# Substitutions in an antibody Fv against a Rieske domain-containing protein

The target was an archaeal Rieske domain-containing protein.

Target sequence: MRWIKTVNITDIKNEEIFSLDLEGREMMLIKKNTEVFALDRICTHERADLSMGFLNEDSVTCPLHLSQFEFETGKALNPPAEGSLKSYKVKIEENVIYVLVD

Starting Fv, numbered sequentially along each chain: VH: EVQLVQSGAEVKKPGASVKVSCKASGYTSTILIIHWVRQAPGQGLEWIGGILAILGLTKYRQKFQGRVTMTADTSTSTVYMELSSLRSEDTAVYYCARQYIAEIDGEVTSRFDVWGQGTLVTVSS VL: DVQVTQSPSSLSASVGDRVTITCRSSQSLVLLSGKQYLSWYLHKPGKAPQLLIYEVSNRASGVPDRFSGSGSGTDFTLTISSLQPEDFATYYCMQLNSPPYTFGQGTKVEIK

The predicted pose of the binder on its target:
Amino acid sequence: MRWIKTVNITDIKNEEIFSLDLEGREMMLIKKNTEVFALDRICTHERADLSMGFLNEDSVTCPLHLSQFEFETGKALNPPAEGSLKSYKVKIEENVIYVLVD
Amino acid sequence: EVQLVQSGAEVKKPGASVKVSCKASGYTSTILIIHWVRQAPGQGLEWIGGILAILGLTKYRQKFQGRVTMTADTSTSTVYMELSSLRSEDTAVYYCARQYIAEIDGEVTSRFDVWGQGTLVTVSS
Amino acid sequence: DVQVTQSPSSLSASVGDRVTITCRSSQSLVLLSGKQYLSWYLHKPGKAPQLLIYEVSNRASGVPDRFSGSGSGTDFTLTISSLQPEDFATYYCMQLNSPPYTFGQGTKVEIK
Repeated sequence: MRWIKTVNITDIKNEEIFSLDLEGREMMLIKKNTEVFALDRICTHERADLSMGFLNEDSVTCPLHLSQFEFETGKALNPPAEGSLKSYKVKIEENVIYVLVD
Repeated sequence: EVQLVQSGAEVKKPGASVKVSCKASGYTSTILIIHWVRQAPGQGLEWIGGILAILGLTKYRQKFQGRVTMTADTSTSTVYMELSSLRSEDTAVYYCARQYIAEIDGEVTSRFDVWGQGTLVTVSS
Repeated sequence: DVQVTQSPSSLSASVGDRVTITCRSSQSLVLLSGKQYLSWYLHKPGKAPQLLIYEVSNRASGVPDRFSGSGSGTDFTLTISSLQPEDFATYYCMQLNSPPYTFGQGTKVEIK
């Protein structure tokens, strides 16, 4: 497991889905107030890109069939998605966001 | 066939708010995603934000965050965009547009395929 | 943010001319899926914008076959093979790859 440098926290707008491709991983970063969450970006049901998704308090909603995924855990909260998104641990050092990958 | 019909023109003073409606008809999906786009005089098109109507979930272009609110009334298939603290540079024609999204043959397709007729909002002293 | 920039800003043409409008993205629109959500719109004063082309090269329903789109990555083209009187309008490209969704500044096509 290793930490990969991504972007500066100032590059991410609050309550916006920030898409990135990190070493062949389709990921998203989501900034909520002072917290940053890192998740896989492709919906586990029919592979919609969640960059087209909508955020609520603690989850992202896929617009294709309305599956919701919790930011902190990636847990699928309702059908039709049954598989969770991979959630990545995040640390912030000197305003730079790092993501822990295997 | 999907149609979007918007409310009529508005004249407002600086500092006021405006609320524009967009009524959708003719769609068969329970999913309605509406975006708002404006065009100021002599300018191009500018995306403001969008709403997933059935859940009332929104996303806004950052420059409008704090001044714009989008809501939906699913019983009438109508969405609203309210813009507050109006300035003269908010004078524009405001359009609603439907985002079509579907999975076809293993691929996701999407576009803004249907637009409302536009609503002129004029902000003047 | 992804910016898209059109060229030219305006052009004058005659009925029957071949017209080409370019759109350049500030970063590649090719997703790992291979999808590129780039669209073209026609807009006339007092009318709603009309979708012409979606996902680079697909004509929207009811759009005449004289309209075509091409390109990949950062460079995209709308072509009108034989300009008709109803084609004098302003044309916009737009990216739907990632928010904020952005339009080109527009290309006005005027009668010569």

All structures and binding effects described here were computed, and none was measured.

## 1. Light Pro99

Changing light proline 99 to asparagine rendered the Fv stickier toward the target in the prediction. Proline, in CDR-L3, had only grazed target Glu16, Ile17 and Ser51. Asparagine rested against Glu16 and hydrogen-bonded to the Ser51 backbone, suggesting that its amide suited this polar site. Although heavy Glu103 lost contact with target Leu64, the mutant became the current lead.

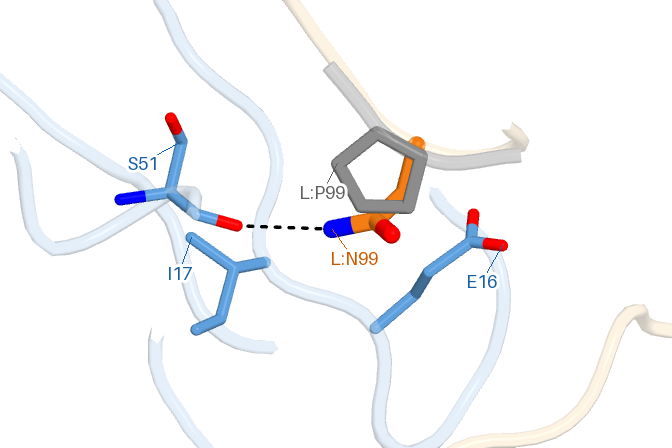
Light proline 99 (gray) to asparagine (orange), with target Glu16, Ile17 and Ser51 in blue. Dashes in these pictures mark polar contacts in a single prediction; the text counts only contacts that most of the models share.

## 2. Heavy Ile51 and light Asn99

Heavy isoleucine 51 to phenylalanine and light asparagine 99 to phenylalanine, placed together in the current lead, shifted predicted binding very unfavorably. Heavy residue 51 remained at the edge of target Phe54. Light Phe99 met target Met52 but gave up the Glu16 contact and Ser51 hydrogen bond, a plausible though unisolated cause. Heavy Ile101 also gained target Met52 and Leu64, while heavy Ser110 left Met52.

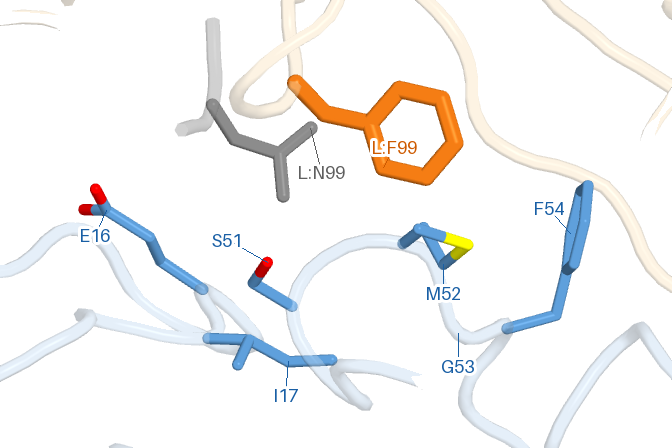
Light asparagine 99 to phenylalanine, near target Glu16, Ser51 and Met52.

## 3. Heavy Thr58

When introduced into the current lead, heavy threonine 58 to isoleucine impaired predicted binding. Either side chain at this CDR-H2 position only brushed target Phe54, so the contacts did not explain the decline.

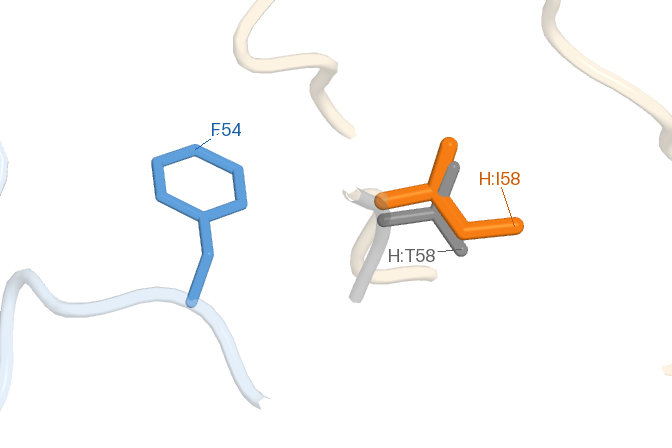
Heavy threonine 58 to isoleucine, beside target Phe54.

## 4. Heavy Lys59

The outcome of heavy lysine 59 to isoleucine was a large loss of computed binding. This CDR-H2 lysine had lain against target Phe54 and hydrogen-bonded to the Met52 and Gly53 backbone. Isoleucine kept Phe54 and added target Ile17, but its side chain could donate no hydrogen bond, which probably accounted for the loss. New contacts of heavy Leu57 with target Thr61 and light Leu32 with target Glu26 did not compensate.

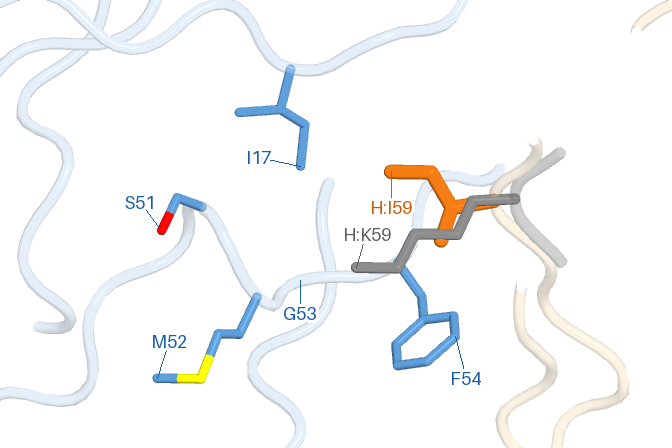
Heavy lysine 59 to isoleucine, with target Ile17, Met52, Gly53 and Phe54.

## 5. Heavy Gly50 and Gly106

After heavy glycine 50 to lysine and heavy glycine 106 to threonine, predicted affinity was much lower. Heavy Gly50 had scarcely reached target Phe54; lysine contacted it and bonded to the Met52 and Gly53 backbone. Heavy Lys59 meanwhile lost Gly53 and Phe54, suggesting that the lysines competed for one site. In CDR-H3, Thr106 lost glycine's faint contact with target Arg47, and heavy Glu103 no longer held its charge near target Glu46. Neither substitution was tested alone.

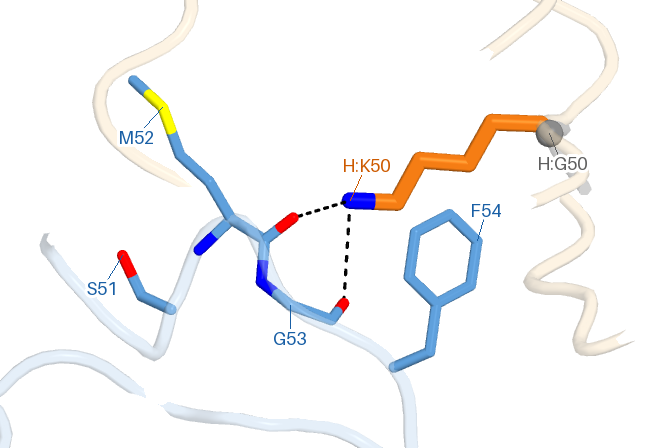
Heavy glycine 50 to lysine, with target Met52, Gly53 and Phe54.

## 6. Light Asn97

With light asparagine 97 changed to threonine, the Fv was predicted to bind less readily. The backbone hydrogen bond between this CDR-L3 residue and target Ser51 gave way to marginal contact. Light Asn99 also lost its bond to Ser51, and heavy Gln62 left target Lys13. The branched threonine may have disturbed the loop's placement.

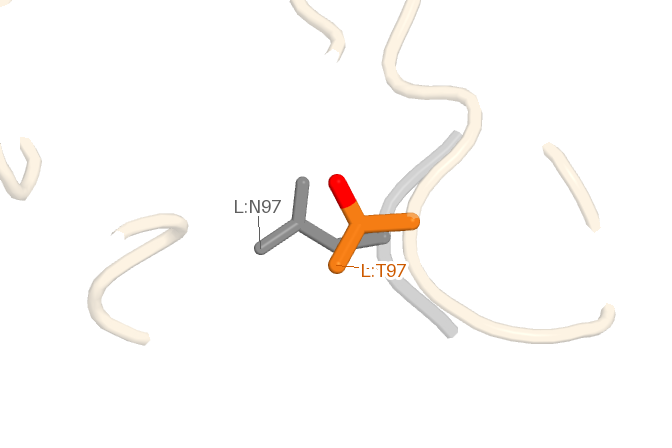
Light asparagine 97 to threonine, with no target residue near enough to be drawn.

## 7. Light Val30 and Ser98

Light valine 30 to leucine and light serine 98 to tyrosine together made the modelled Fv hold the target more tightly. Light residue 30 had no persistent target contact in either form. Light Tyr98 settled against Ser19 on a target strand, which serine had hardly reached. The ring's larger surface was a plausible source of the gain, though its effect was not isolated. Both substitutions entered the current lead.

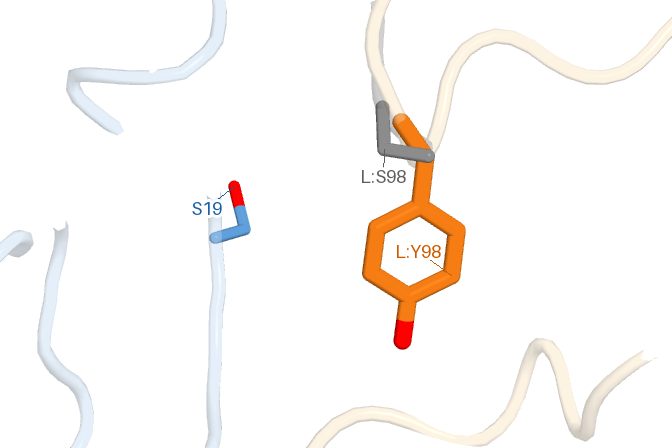
Light serine 98 to tyrosine, beside target Ser19.

## 8. Heavy Gln99

Heavy glutamine 99 to phenylalanine, placed in the current lead, shifted predicted binding favorably. Glutamine, in CDR-H3, had only skimmed Met52 on a target helix. Phenylalanine packed against it, consistent with the favorable pairing of aromatic rings and methionine, and heavy Ile101 gained contact with target Leu64. This mutant became the current lead.

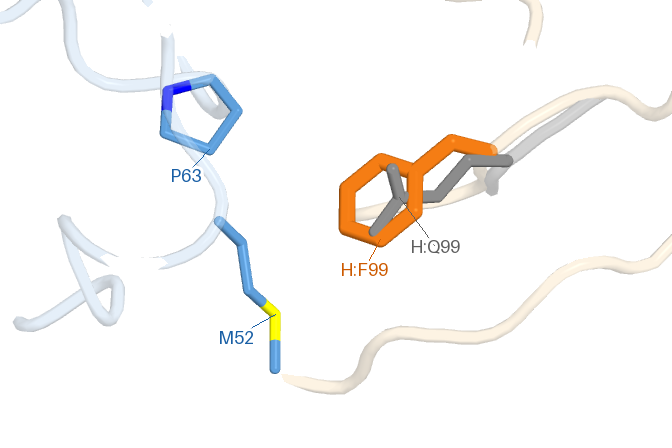
Heavy glutamine 99 to phenylalanine, with target Met52 and Pro63.

## 9. Heavy Lys59 and light Asn99

Introduced together, heavy lysine 59 to asparagine and light asparagine 99 to tyrosine severely impaired predicted binding. In the current lead, heavy Lys59 now bonded to the target Ser51 backbone and still contacted Phe54. Light Asn99 touched target Glu16 and bonded to the Ile17 and Ser51 backbone. The mutant could not be placed reliably on the target, so disruption of these bonds remained only a possible explanation.

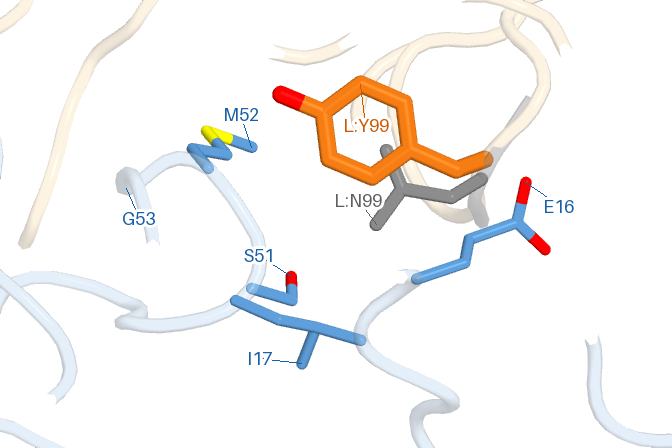
Light asparagine 99 to tyrosine, overlaid on the earlier design's pose, with target Glu16, Ile17 and Ser51.

## 10. Heavy Ser110

Heavy serine 110 to aspartate resulted in a loss of computed binding. Both residues contacted target Met52 from CDR-H3. With the contacts unchanged, the cost may have come from placing a negative charge against a nonpolar side chain.

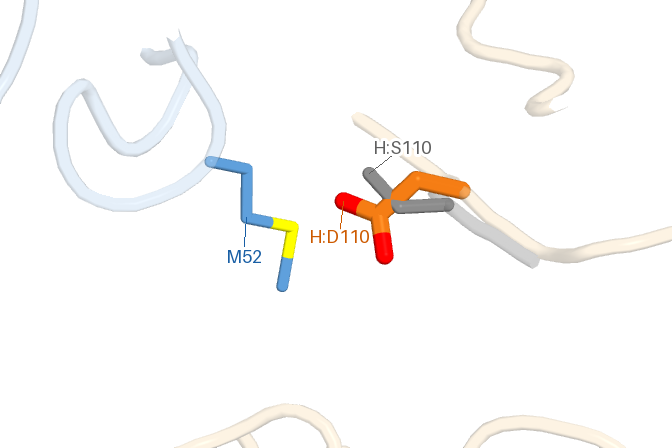
Heavy serine 110 to aspartate, beside target Met52.

## 11. Heavy Glu103 and light Tyr37

After heavy glutamate 103 to histidine and light tyrosine 37 to leucine, predicted affinity was about the same. Histidine, in CDR-H3, stayed against target Glu46 while removing a pairing of like charges. Leucine, in CDR-L1, preserved tyrosine's contact with target Met52. The substitutions may have been neutral or offsetting, and neither was retained.

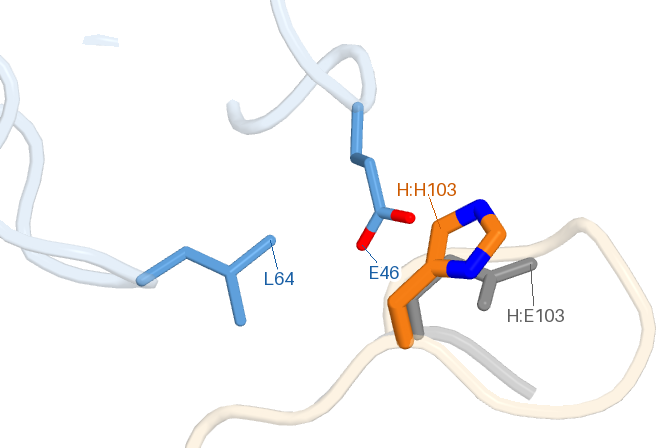
Heavy glutamate 103 to histidine, with target Glu46 and Leu64.

## 12. Heavy Glu103

With heavy glutamate 103 changed to tyrosine, the Fv was expected to bind much as before. Tyrosine also kept the contact with target Glu46 without the negative charge, suggesting that repulsion at this target loop had cost little. The current lead kept glutamate.

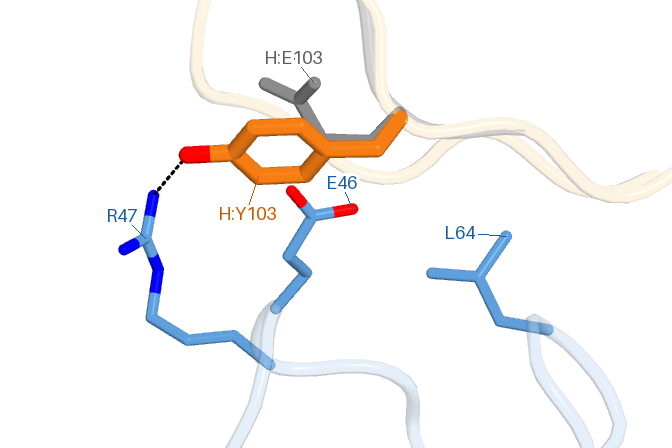
Heavy glutamate 103 to tyrosine, with target Glu46, Arg47 and Leu64.

## 13. Light Leu31 and Tyr101

Light leucine 31 to glycine and light tyrosine 101 to tryptophan left the modelled Fv about as sticky as before. Leucine had grazed target Asp21, Arg41 and Asp49, and glycine grazed only Asp21. Tryptophan pressed against target Met52, which tyrosine had only skirted, but heavy Ser110 lost that residue. One contact may simply have replaced another, and the pair was not carried forward.

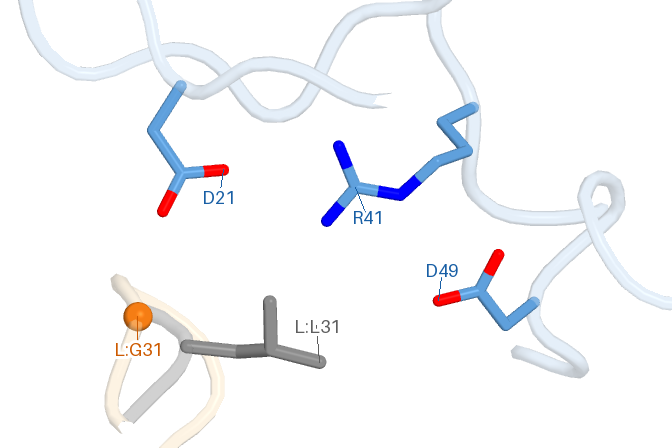
Light leucine 31 to glycine, with target Asp21, Arg41 and Asp49.

## 14. Heavy Leu55 and Phe99

Heavy leucine 55 to threonine and heavy phenylalanine 99 to valine, placed in the current lead, shifted predicted binding sharply for the worse. Threonine lost leucine's slight contacts with target Thr61, Leu66 and Gln68. Valine fell short of target Met52, and heavy Ile101 lost target Leu64. This undid the contacts gained in mutant 8, implicating the missing ring, although the threonine may have contributed.

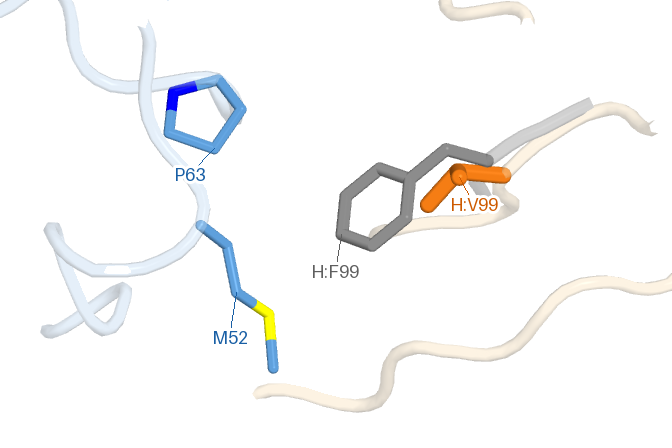
Heavy phenylalanine 99 to valine, with target Met52 and Pro63.

## 15. Heavy Ile101

When introduced alone, heavy isoleucine 101 to leucine had no appreciable effect on predicted binding. Both isomers lay against target Pro63 and Leu64, suggesting that this nonpolar loop tolerated either branching pattern. Isoleucine was retained.

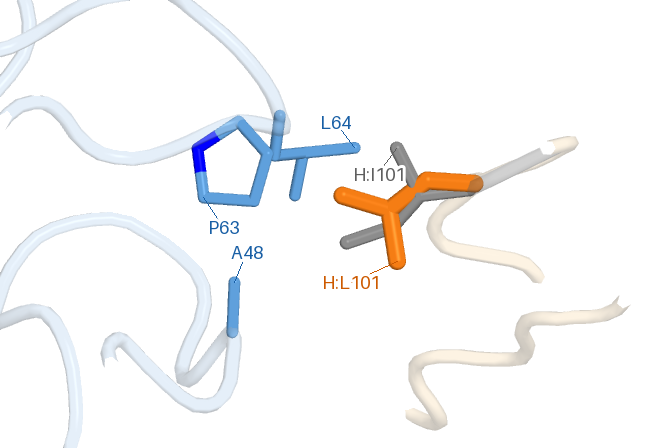
Heavy isoleucine 101 to leucine, with target Ala48, Pro63 and Leu64.

## Final design and target preferences

Mutant 8 ranked best, with predicted binding far better than that of the starting Fv. It carried light valine 30 to leucine, light serine 98 to tyrosine, light proline 99 to asparagine and heavy glutamine 99 to phenylalanine.

Final sequence: VH: EVQLVQSGAEVKKPGASVKVSCKASGYTSTILIIHWVRQAPGQGLEWIGGILAILGLTKYRQKFQGRVTMTADTSTSTVYMELSSLRSEDTAVYYCARFYIAEIDGEVTSRFDVWGQGTLVTVSS VL: DVQVTQSPSSLSASVGDRVTITCRSSQSLLLLSGKQYLSWYLHKPGKAPQLLIYEVSNRASGVPDRFSGSGSGTDFTLTISSLQPEDFATYYCMQLNYNPYTFGQGTKVEIK

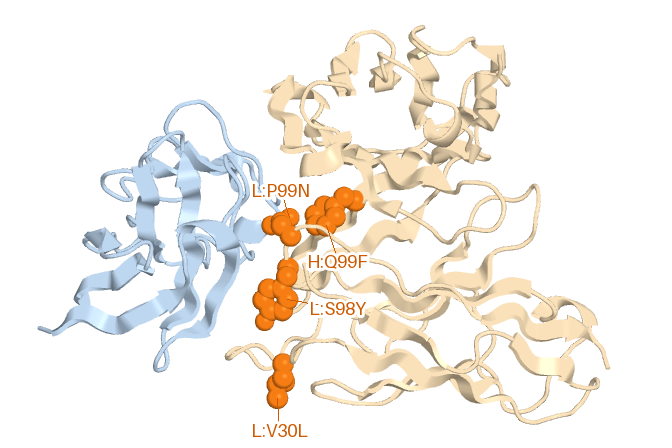
The final complex, with the target in pale blue, the Fv in pale orange and side chains differing from the start as orange spheres.

The predictions favored nonpolar packing around target Met52 and Phe54, combined with hydrogen bonds to the neighboring backbone. This meant an aromatic ring at heavy 99, lysine at heavy 59, and asparagine at light 97 and 99, with a possible benefit from light Tyr98. Heavy Ile31, Ile33, Leu52, Leu57 and Ile101 supplied aliphatic contacts across target Phe54, Pro63, Leu64 and Leu66, though only Ile101 was varied.

They disfavored isoleucine at heavy 58 or 59, aspartate at heavy 110 and threonine at light 97. Paired substitutions also argued, less directly, against an aromatic residue at light 99, a small one at heavy 99 and a competing lysine at heavy 50. Removing the negative charge opposite target Glu46 brought no clear predicted benefit.